Side-chain changes in an antibody Fv designed against a spider mite MSS4 homolog

The target was a homolog of the guanine nucleotide exchange factor MSS4 from spider mites (Tetranychidae), possibly a single domain of the full protein. The site comprised helical residues I66 and Y67, strand residues including M72, F74, V85 and K102, and loops carrying N71, A87 and several glutamates. All structures and outcomes were computed rather than measured, with the effect of each change inferred from the predicted quality of the interface.

Target sequence: MEQAAQSDVVQFNESKIICKKCSCLILRPKQAKFIEKKIELPVVATRKDEDCVKEVLNNHLLVESIYTYENMGFSNTVEGVKYLVCAECEYGPVGCMNNNEKTSFLSLDRVIQEKE

Starting Fv: VH: DVQLQESGPSLVKPSQTLSLTCSVTGDSITGKYWSWIRKFPGNRLEYMGYVISDNLYSYNPSLKSRISITRDTSKNQYYLDLNSVTTEDTATYYCANQPFEYWGQGTLVTVSA VL: DIVLTQSPATLSVTPGNSVSLSCRASQSVLRFLHWYQQKSHESPRLLIKFATESMSGIPSRFSGSGSGTDFTLSINSVETEDFGMYFCQQDDPEDTTFGGGTKLEIK

Computed backbone of the complex, before any changes:
């Protein structure tokens, strides 16, 4: 049986999204769309280096309003971008927002989709 | 239903600290943005800032040296402290969620010698 | 800072007539512009969010339009309970501001 092409179907998160570190709620079910896009984010796990090592992540949730999030903190704008962090425990960056667009990307590799 | 209610003194002397409490019922304050807004005589509204967690908050730059917004999730309350007040801080103070759908009734605070 | 300029400052109207209230932003706020009504001795009431989205329970005679820098709140067939102050507000985690308001009063 041929497997359906997933890249042509826009899908919403079926599960709530929680913080990897503290498990607080970030998104409720069906509030954001899966999207594939190359986005550069600073790495999370660090030594205490001042230099920001970045990596490219490809799989995200697109969130169209900052009010959709729970427990989300936003950085000051750095080079046209705000970074997203957990408001409860400051784990992050878990995503980014372009300063002038107000939409944001929550990276799937930086959060937990809580299945049950 | 979410309800907000301000409490605190109605009269504060210049150079003192203005301290207000917002009590929230009908929802938990955890994980959401909670704000203070004030209205001056003459109907001008000023956004003062928000708190979302113990370590994450944002303040209006014009108030940044004097303001603190904090919370106590065990009491489901959040607070405004405004230091070194002058008569220009006389206003009606509101607590509100963000994006400002639920507002408290407002409390008039007069700063007078 | 993003400055929101509301005009006119005062608008006198006979009930039954229609009016438009203007809010102009000093730079683009996209669709992130909201409208509030405040009657005497009451707290502000959110009418329209995101430029055009009416809140639940708001009479259909209220509508919002615009994007970017120029926004309009329209009130068709003004009723006596509509008199009061109207404010626009833009939201940005770094720079949330209110307009100076328009007073809607009986002519």
């Amino acid at each position: 049986m041929e497997q359906a092409a997933q890249s042509d179907v826009v899908q919403f998160n079926e599960s709530k999204i929680i913080c990897k570190k503290c498990s607080c709620l970030i998104l409720r079910p069906k509030q954001a769309k899966f999207i594939e896009k190359k986005i550069e984010l600073p790495v999370v796990a660090t030594r205490k280096d001042e230099d920001c090592v970045k990596e490219v992540l490809n799989n995200h949730l697109l969130v169209e309003s900052i009010y959709t999030y729970e427990n989300m903190g936003f950085s000051n704008t750095v080079e046209g971008v705000k970074y997203l962090v957990c408001a409860e425990c400051e784990y992050g960056p878990v995503g980014c927002m372009n300063n002038n667009e107000k939409t944001s990307f929550l990276s799937l590799d930086r959060v937990i989709q809580e299945k049950e | 239903d979410v309800q907000l209610q301000e409490s605190g003194p109605s009269l504060v002397k210049p150079s003192q600290t203005l301290s207000l409490t917002c009590s929230v019922t009908g929802d938990s304050i955890t994980g959401k943005y909670w704000s203070w807004i004030r209205k001056f005589p003459g109907n001008r509204l000023e956004y003062m800032g928000y708190v979302i967690s113990d370590n994450l908050y944002s303040y209006n730059p014009s108030l940044k040296s004097r303001i603190s917004i904090t919370r106590d999730t065990s009491k489901n309350q959040y607070y405004l402290d405004l230091n070194s007040v002058t008569t220009e801080d006389t206003a009606t103070y509101y607590c509100a969620n963000q994006p400002f759908e639920y507002w408290g009734q407002g409390t008039l605070v007069t700063v007078s010698a | 800072d993003i400055v929101l300029t509301q005009s006119p400052a005062t608008l006198s109207v006979t009930p039954g007539n229609s009016v438009s209230l203007s809010c102009r932003a000093s730079q683009s706020v996209l669709r992130f512009l909201h409208w509030y009504q405040q009657k005497s001795h009451e707290s502000p009431r959110l009418l329209i969010k995101f430029a055009t989205e009416s809140m639940s329970g708001i009479p259909s005679r209220f509508s919002g339009s615009g994007s970017g820098t120029d926004f309009t709140l329209s009130i068709n067939s003004v009723e006596t309970e509509d008199f009061g102050m109207y404010f626009c507000q833009q939201d940005d985690p770094e720079d949330t501001t209110f307009g100076g308001g328009t007073k809607l009063e009986i002519k």

Binder residues are marked HC (heavy chain) or LC (light chain), and unmarked residues belong to the target. Numbering is sequential along each chain and does not follow an antibody scheme. Each variant was built on and compared with the reference, the best design up to that point, which was initially the starting Fv.

HC S53F, in CDR-H2, was predicted to be a strongly affinity-reducing change. The serine had rested against A87 and formed a hydrogen bond to its backbone, whereas the variant gave no reliable model of the complex. Phenylalanine cannot make that side-chain bond and was probably too bulky so close to the target's main chain. The serine was kept.

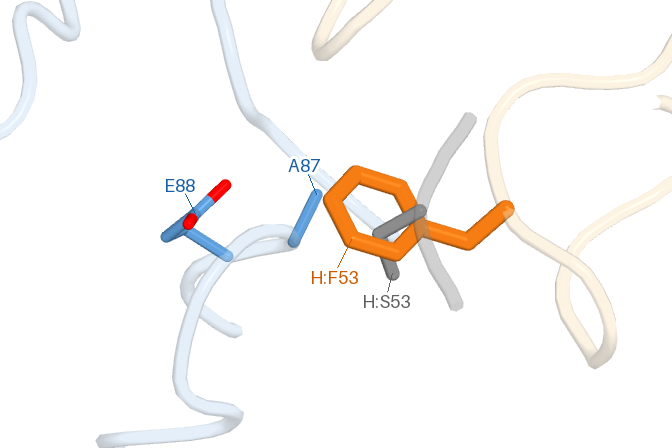
HC S53F beside target A87 and E88, with the old side chain in gray, the new one in orange and target residues in blue. Only one of the repeated predictions is pictured each time, with dashes for its possible hydrogen bonds; the text follows the consensus of the predictions, so the two can differ.

With LC F32L, in CDR-L1, the binder appeared in the prediction to bind about as tightly as the reference. Leucine lay against K102 as phenylalanine had, and LC F50 gained contact with S65. Either nonpolar side chain could presumably cover the hydrocarbon part of the lysine. The change was not adopted.

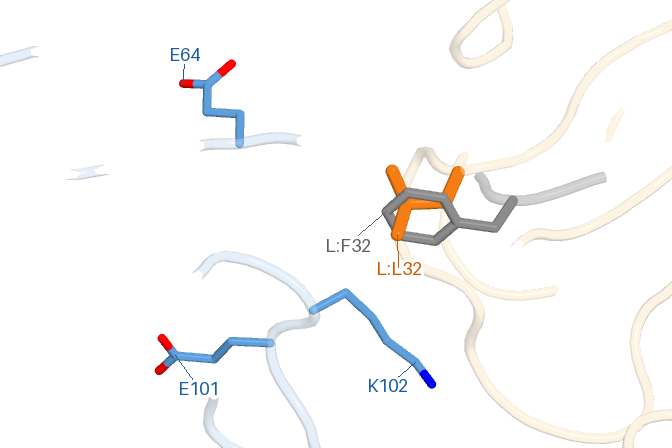
LC F32L with target E64, E101 and K102.

Predicted binding strength for the LC L30H variant, also in CDR-L1, seemed level with the reference. Leucine had contacted E101. Histidine kept that contact, extended to N100 and hydrogen-bonded to its backbone. A new hydrogen bond on a polar loop may do little more than replace one to water, which could explain the lack of benefit. Leucine was retained.

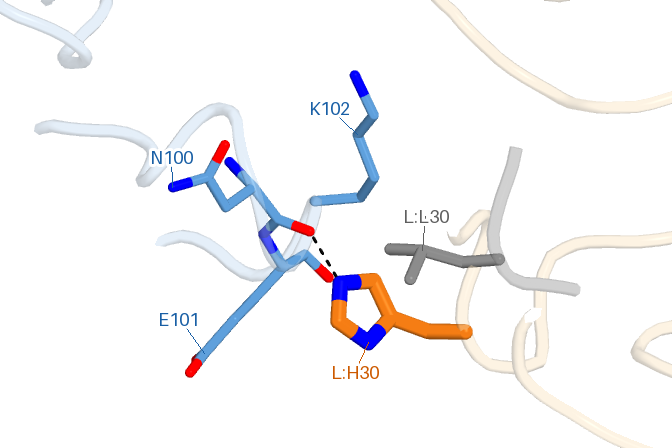
LC L30H with target N100, E101 and K102.

HC Y33W, in CDR-H1, was an affinity-neutral change in the model. The tyrosine's hydrogen bond to the M72 backbone gave way to tryptophan packing against I66, Y67 and F74, while HC I52 lost contact with N71 and A87. The added hydrophobic contact may have been offset by these losses, and the reference stood.

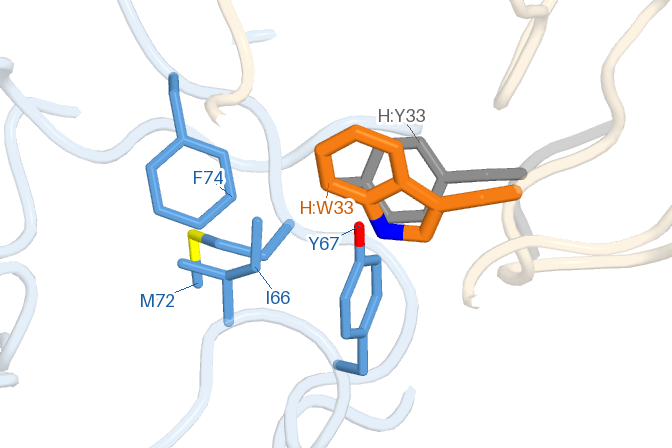
HC Y33W with target I66, Y67, M72 and F74.

With HC N55T in CDR-H2 and HC P99A in CDR-H3, the binder was expected to bind far less tightly. The asparagine had only grazed E90, while the proline had packed against Y67, and the variant could not be placed on the target with confidence. Alanine offers less surface to an aromatic ring and restrains a loop less than proline does, but the two changes were not tested separately. Both were discarded.

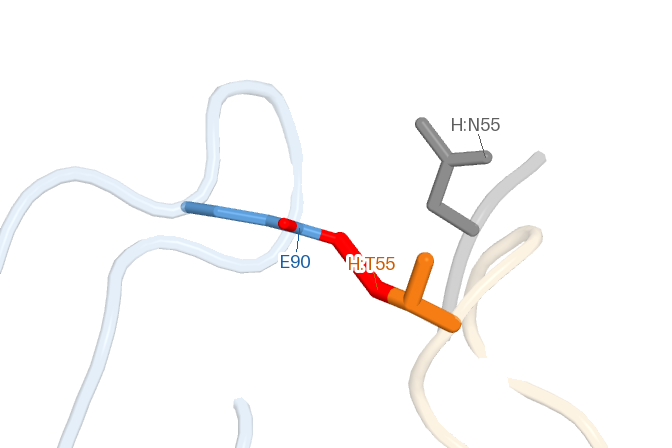
HC N55T with target E90.

For the variant combining HC G31T in CDR-H1 with LC F50W in CDR-L2, computed binding strength was far below that of the reference. The glycine had made a main-chain hydrogen bond with the N71 backbone, and the phenylalanine had been in marginal contact with S65. No dependable bound structure emerged. A branched threonine might have disturbed the close backbone approach, or the larger tryptophan might have crowded the interface. Neither was kept.

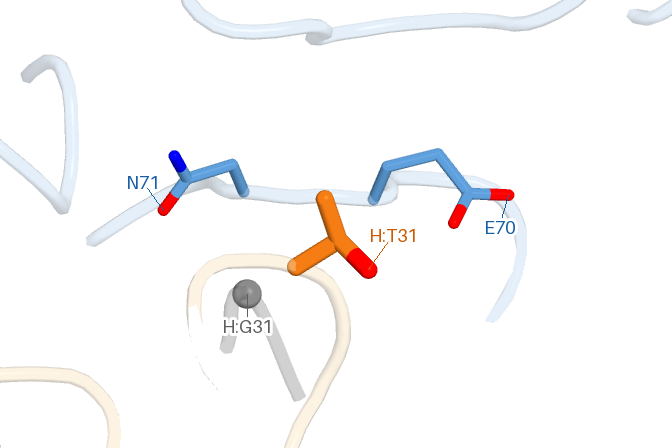
HC G31T with target E70 and N71.

Together, HC T30R in CDR-H1 and HC Q98M in CDR-H3 were predicted to enhance affinity. The threonine had scarcely reached N71, whereas arginine formed a salt bridge with E88, and the bridge from framework residue HC R71 to that glutamate was lost. Methionine packed against Y67 as glutamine had, and HC Y33 gained contact with F74. A long cationic side chain suits an acidic loop, and methionine is a less polar partner for a tyrosine ring, so either change could have contributed. This variant became the reference.

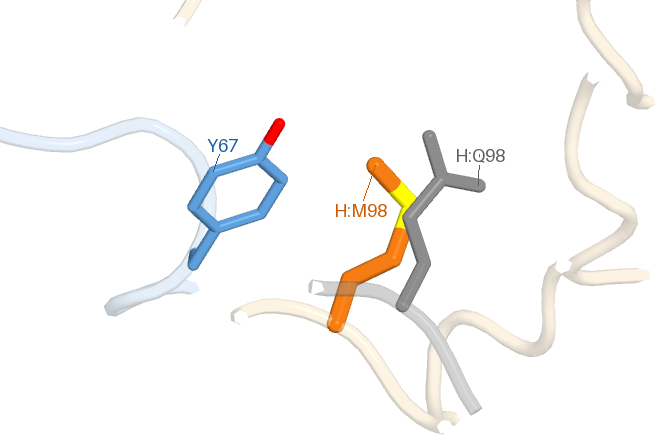
HC Q98M with target Y67.

With HC L56F, in CDR-H2, the modelled binder appeared to bind more tightly. Leucine had contacted V85 and A87, and phenylalanine kept both while also reaching G73 and E90. Glycine and alanine leave room at a protein surface, and the broad ring probably covered this patch more fully. Because the change was made alone, the gain could be assigned to it, and it was carried forward in the new reference.

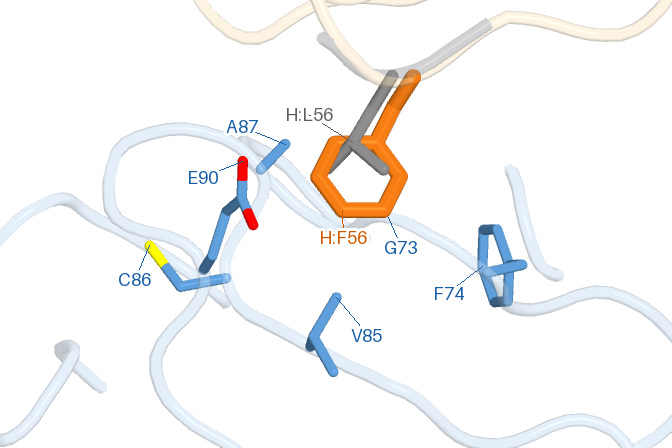
HC L56F with target G73, F74, V85, C86, A87 and E90.

Binding strength for the variant with HC G31A and, in CDR-H2, HC Y50Q was predicted to be lower than for the reference. The backbone hydrogen bond to N71 disappeared, leaving alanine only brushing E70. The tyrosine's faint contact with F74 became an equally faint glutamine contact with Y67. HC K32 gained a backbone hydrogen bond and a salt bridge with E70, but HC Y33 shifted from F74 to Y67, and HC I52 lost N71 and A87. The heavy-chain loops seemed to have settled differently, with the new polar contacts failing to compensate. Which change caused this was unresolved, and both were dropped.

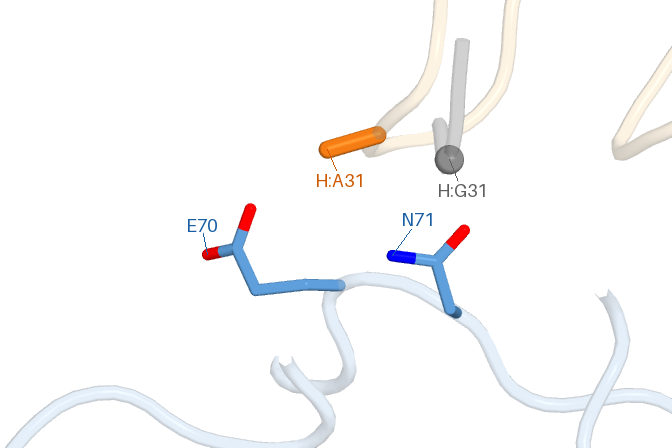
HC G31A with target E70 and N71.

HC N55S combined with LC D92I, in CDR-L3, was computed to be affinity-neutral. In the current reference the asparagine hydrogen-bonded to E90, and serine preserved this bond. The aspartate had formed a salt bridge with K102 in the starting Fv but by now made only slight contact, and isoleucine packed against the lysine instead. The result suggested that a small donor sufficed near E90 and that the acidic group was dispensable here. The reference was unchanged.

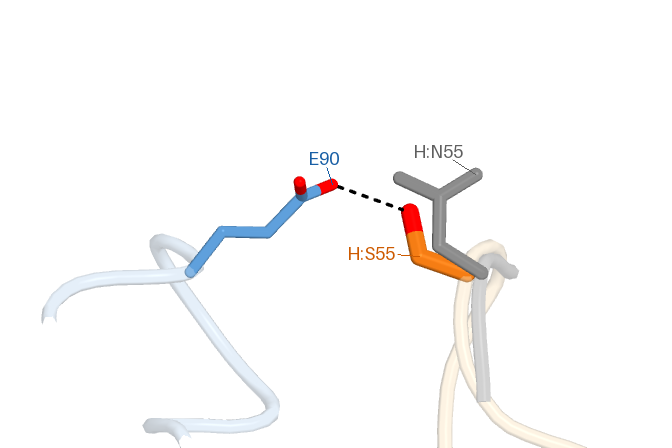
HC N55S with target E90.

With HC S53R, the binder was predicted to bind less tightly. Arginine gave up the serine's packing and hydrogen bond at A87 and engaged E88 through packing, a backbone hydrogen bond and a salt bridge. That glutamate already had a partner in HC R30, so a further positive charge may have added little. Taken with HC S53F, this suggested that the position needed a small residue fitted closely to A87. Serine again stayed.

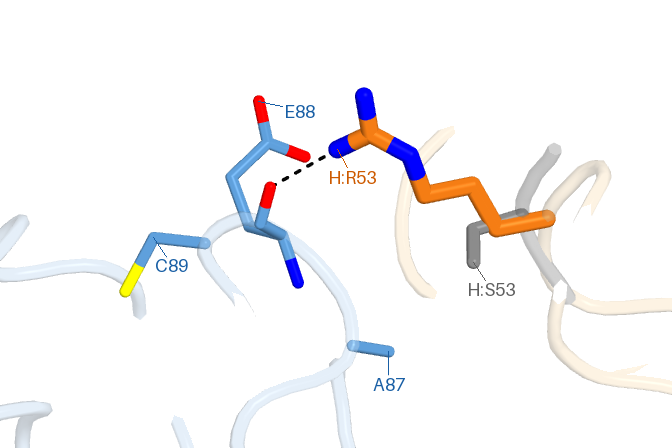
HC S53R with target A87, E88 and C89.

For the variant pairing HC Y33F with HC I52L in CDR-H2, modelled binding strength was higher than for the reference. Without the hydroxyl, HC F33 lost the hydrogen bond to M72 but packed against I66 and Y67 as well as F74. Leucine kept the isoleucine's contact with A87, though not with N71. LC E94 gained contact with F74 and lost its packing and salt bridge with K82. Phenylalanine plausibly suited the hydrophobic cluster, but tryptophan had reached the same residues without benefit, so ring size, the leucine or the earlier changes may also have mattered. Both changes entered the new reference.

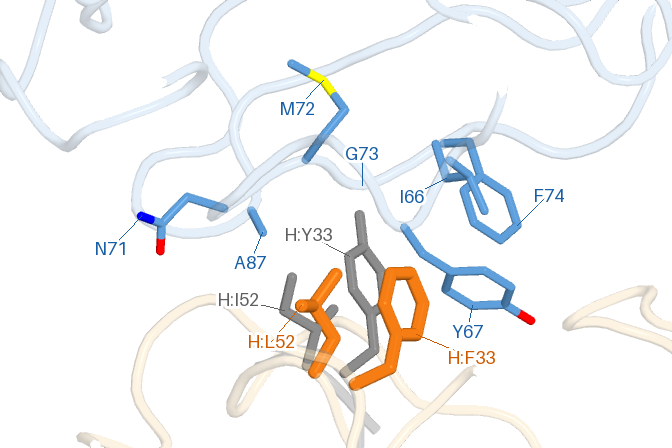
HC Y33F and HC I52L with target I66, Y67, N71, M72, G73, F74 and A87.

LC D91Y and LC P93T, both in CDR-L3, were jointly predicted to reduce affinity. The aspartate had hydrogen-bonded to Y67 and, through a backbone contact, to K102, whereas tyrosine retained only the packing against Y67. Threonine exchanged the proline's contact with Y67 for I66, F74 and M97. LC E94 returned from F74 to K82, HC F33 lost I66, HC S53 no longer packed against A87, and HC K32 came close to the like-charged R28. The lost hydrogen bonds and a less constrained loop were both possible causes. The pair was not retained.

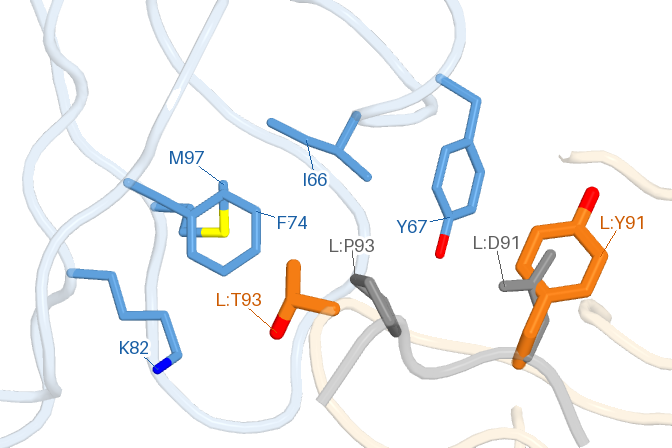
LC P93T and LC D91Y with target I66, Y67, F74, K82 and M97.

With LC V29E and LC L30D in CDR-L1, the binder was expected to bind just as tightly. Neither valine nor glutamate made a persistent target contact, and aspartate replaced the leucine's packing against E101 with a glancing contact at N100. As with LC L30H, this end of the loop appeared to contribute little. The reference was kept.

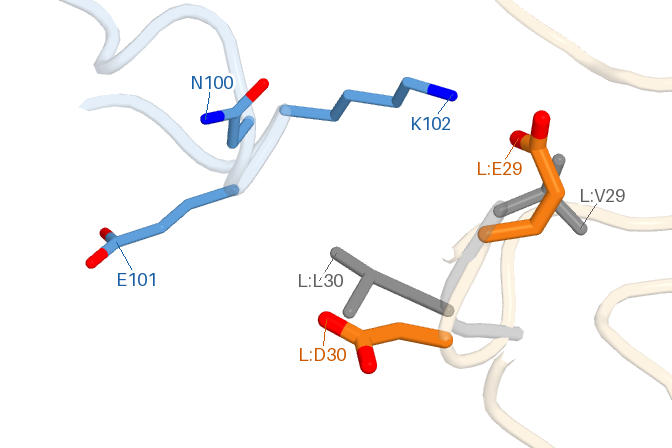
LC L30D and LC V29E with target N100, E101 and K102.

Predicted binding strength for the variant with HC P99Y and LC F32D was far lower than for the reference. The proline had lain against Y67 and the phenylalanine against K102, and no trustworthy complex was obtained without them. Tyrosine may not have fitted the proline's space, and aspartate, although opposite in charge to the lysine, lacked the nonpolar surface shared by phenylalanine and leucine. The two effects could not be separated, and both changes were rejected.

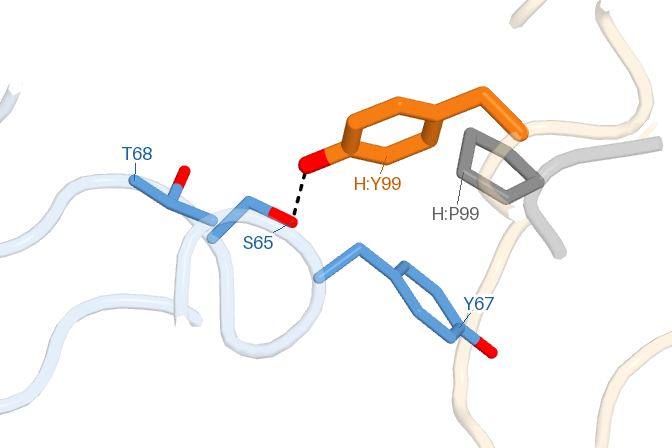
HC P99Y with target S65, Y67 and T68.

The best design overall carried HC T30R, HC Y33F, HC I52L, HC L56F and HC Q98M, with the light chain unaltered. It was predicted to bind far better than the starting Fv, and its interface was modelled with confidence. In that model both HC R30 and HC R71 formed salt bridges with E88, and LC R31 formed one with E64.

Final Fv: VH: DVQLQESGPSLVKPSQTLSLTCSVTGDSIRGKFWSWIRKFPGNRLEYMGYVLSDNFYSYNPSLKSRISITRDTSKNQYYLDLNSVTTEDTATYYCANMPFEYWGQGTLVTVSA VL: DIVLTQSPATLSVTPGNSVSLSCRASQSVLRFLHWYQQKSHESPRLLIKFATESMSGIPSRFSGSGSGTDFTLSINSVETEDFGMYFCQQDDPEDTTFGGGTKLEIK

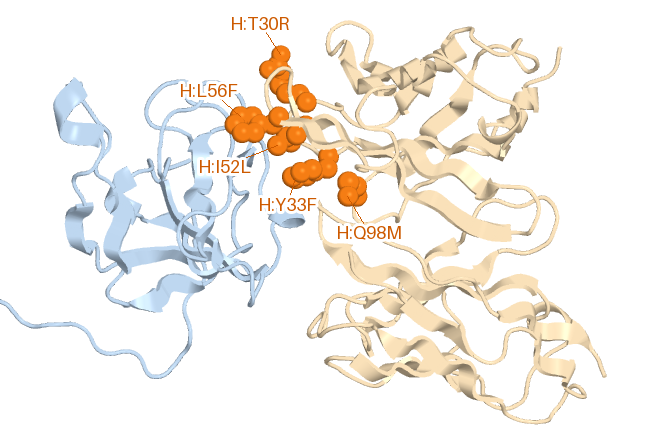
The final complex, with the target in pale blue, the binder in pale orange and side chains that differ from the start as orange spheres.

Overall, the predictions favored nonpolar coverage of two neighboring patches. Around I66, Y67 and F74, this came from HC F33, HC M98, HC P99 and LC P93, with LC D91 supplying a hydrogen bond to Y67. Around G73, V85 and A87, it came from HC L52 and an aromatic ring at HC 56, the only improvement traced to a single change. The favored polar partners were a small serine at HC 53 for the A87 backbone, glycine at HC 31 for the N71 backbone, arginine at HC 30 for E88 and a small hydrogen-bond donor at HC 55 for E90. Phenylalanine or leucine served equally at LC 32 against K102, and LC 29, LC 30 and LC 92 appeared tolerant. The predictions argued most directly against large side chains at HC 53. They also disfavored replacing HC G31, HC P99, LC D91 or LC P93, although that evidence came only from paired changes. Additional hydrogen bonds or salt bridges brought no predicted gain in variants that gave up the close fit at N71 or A87.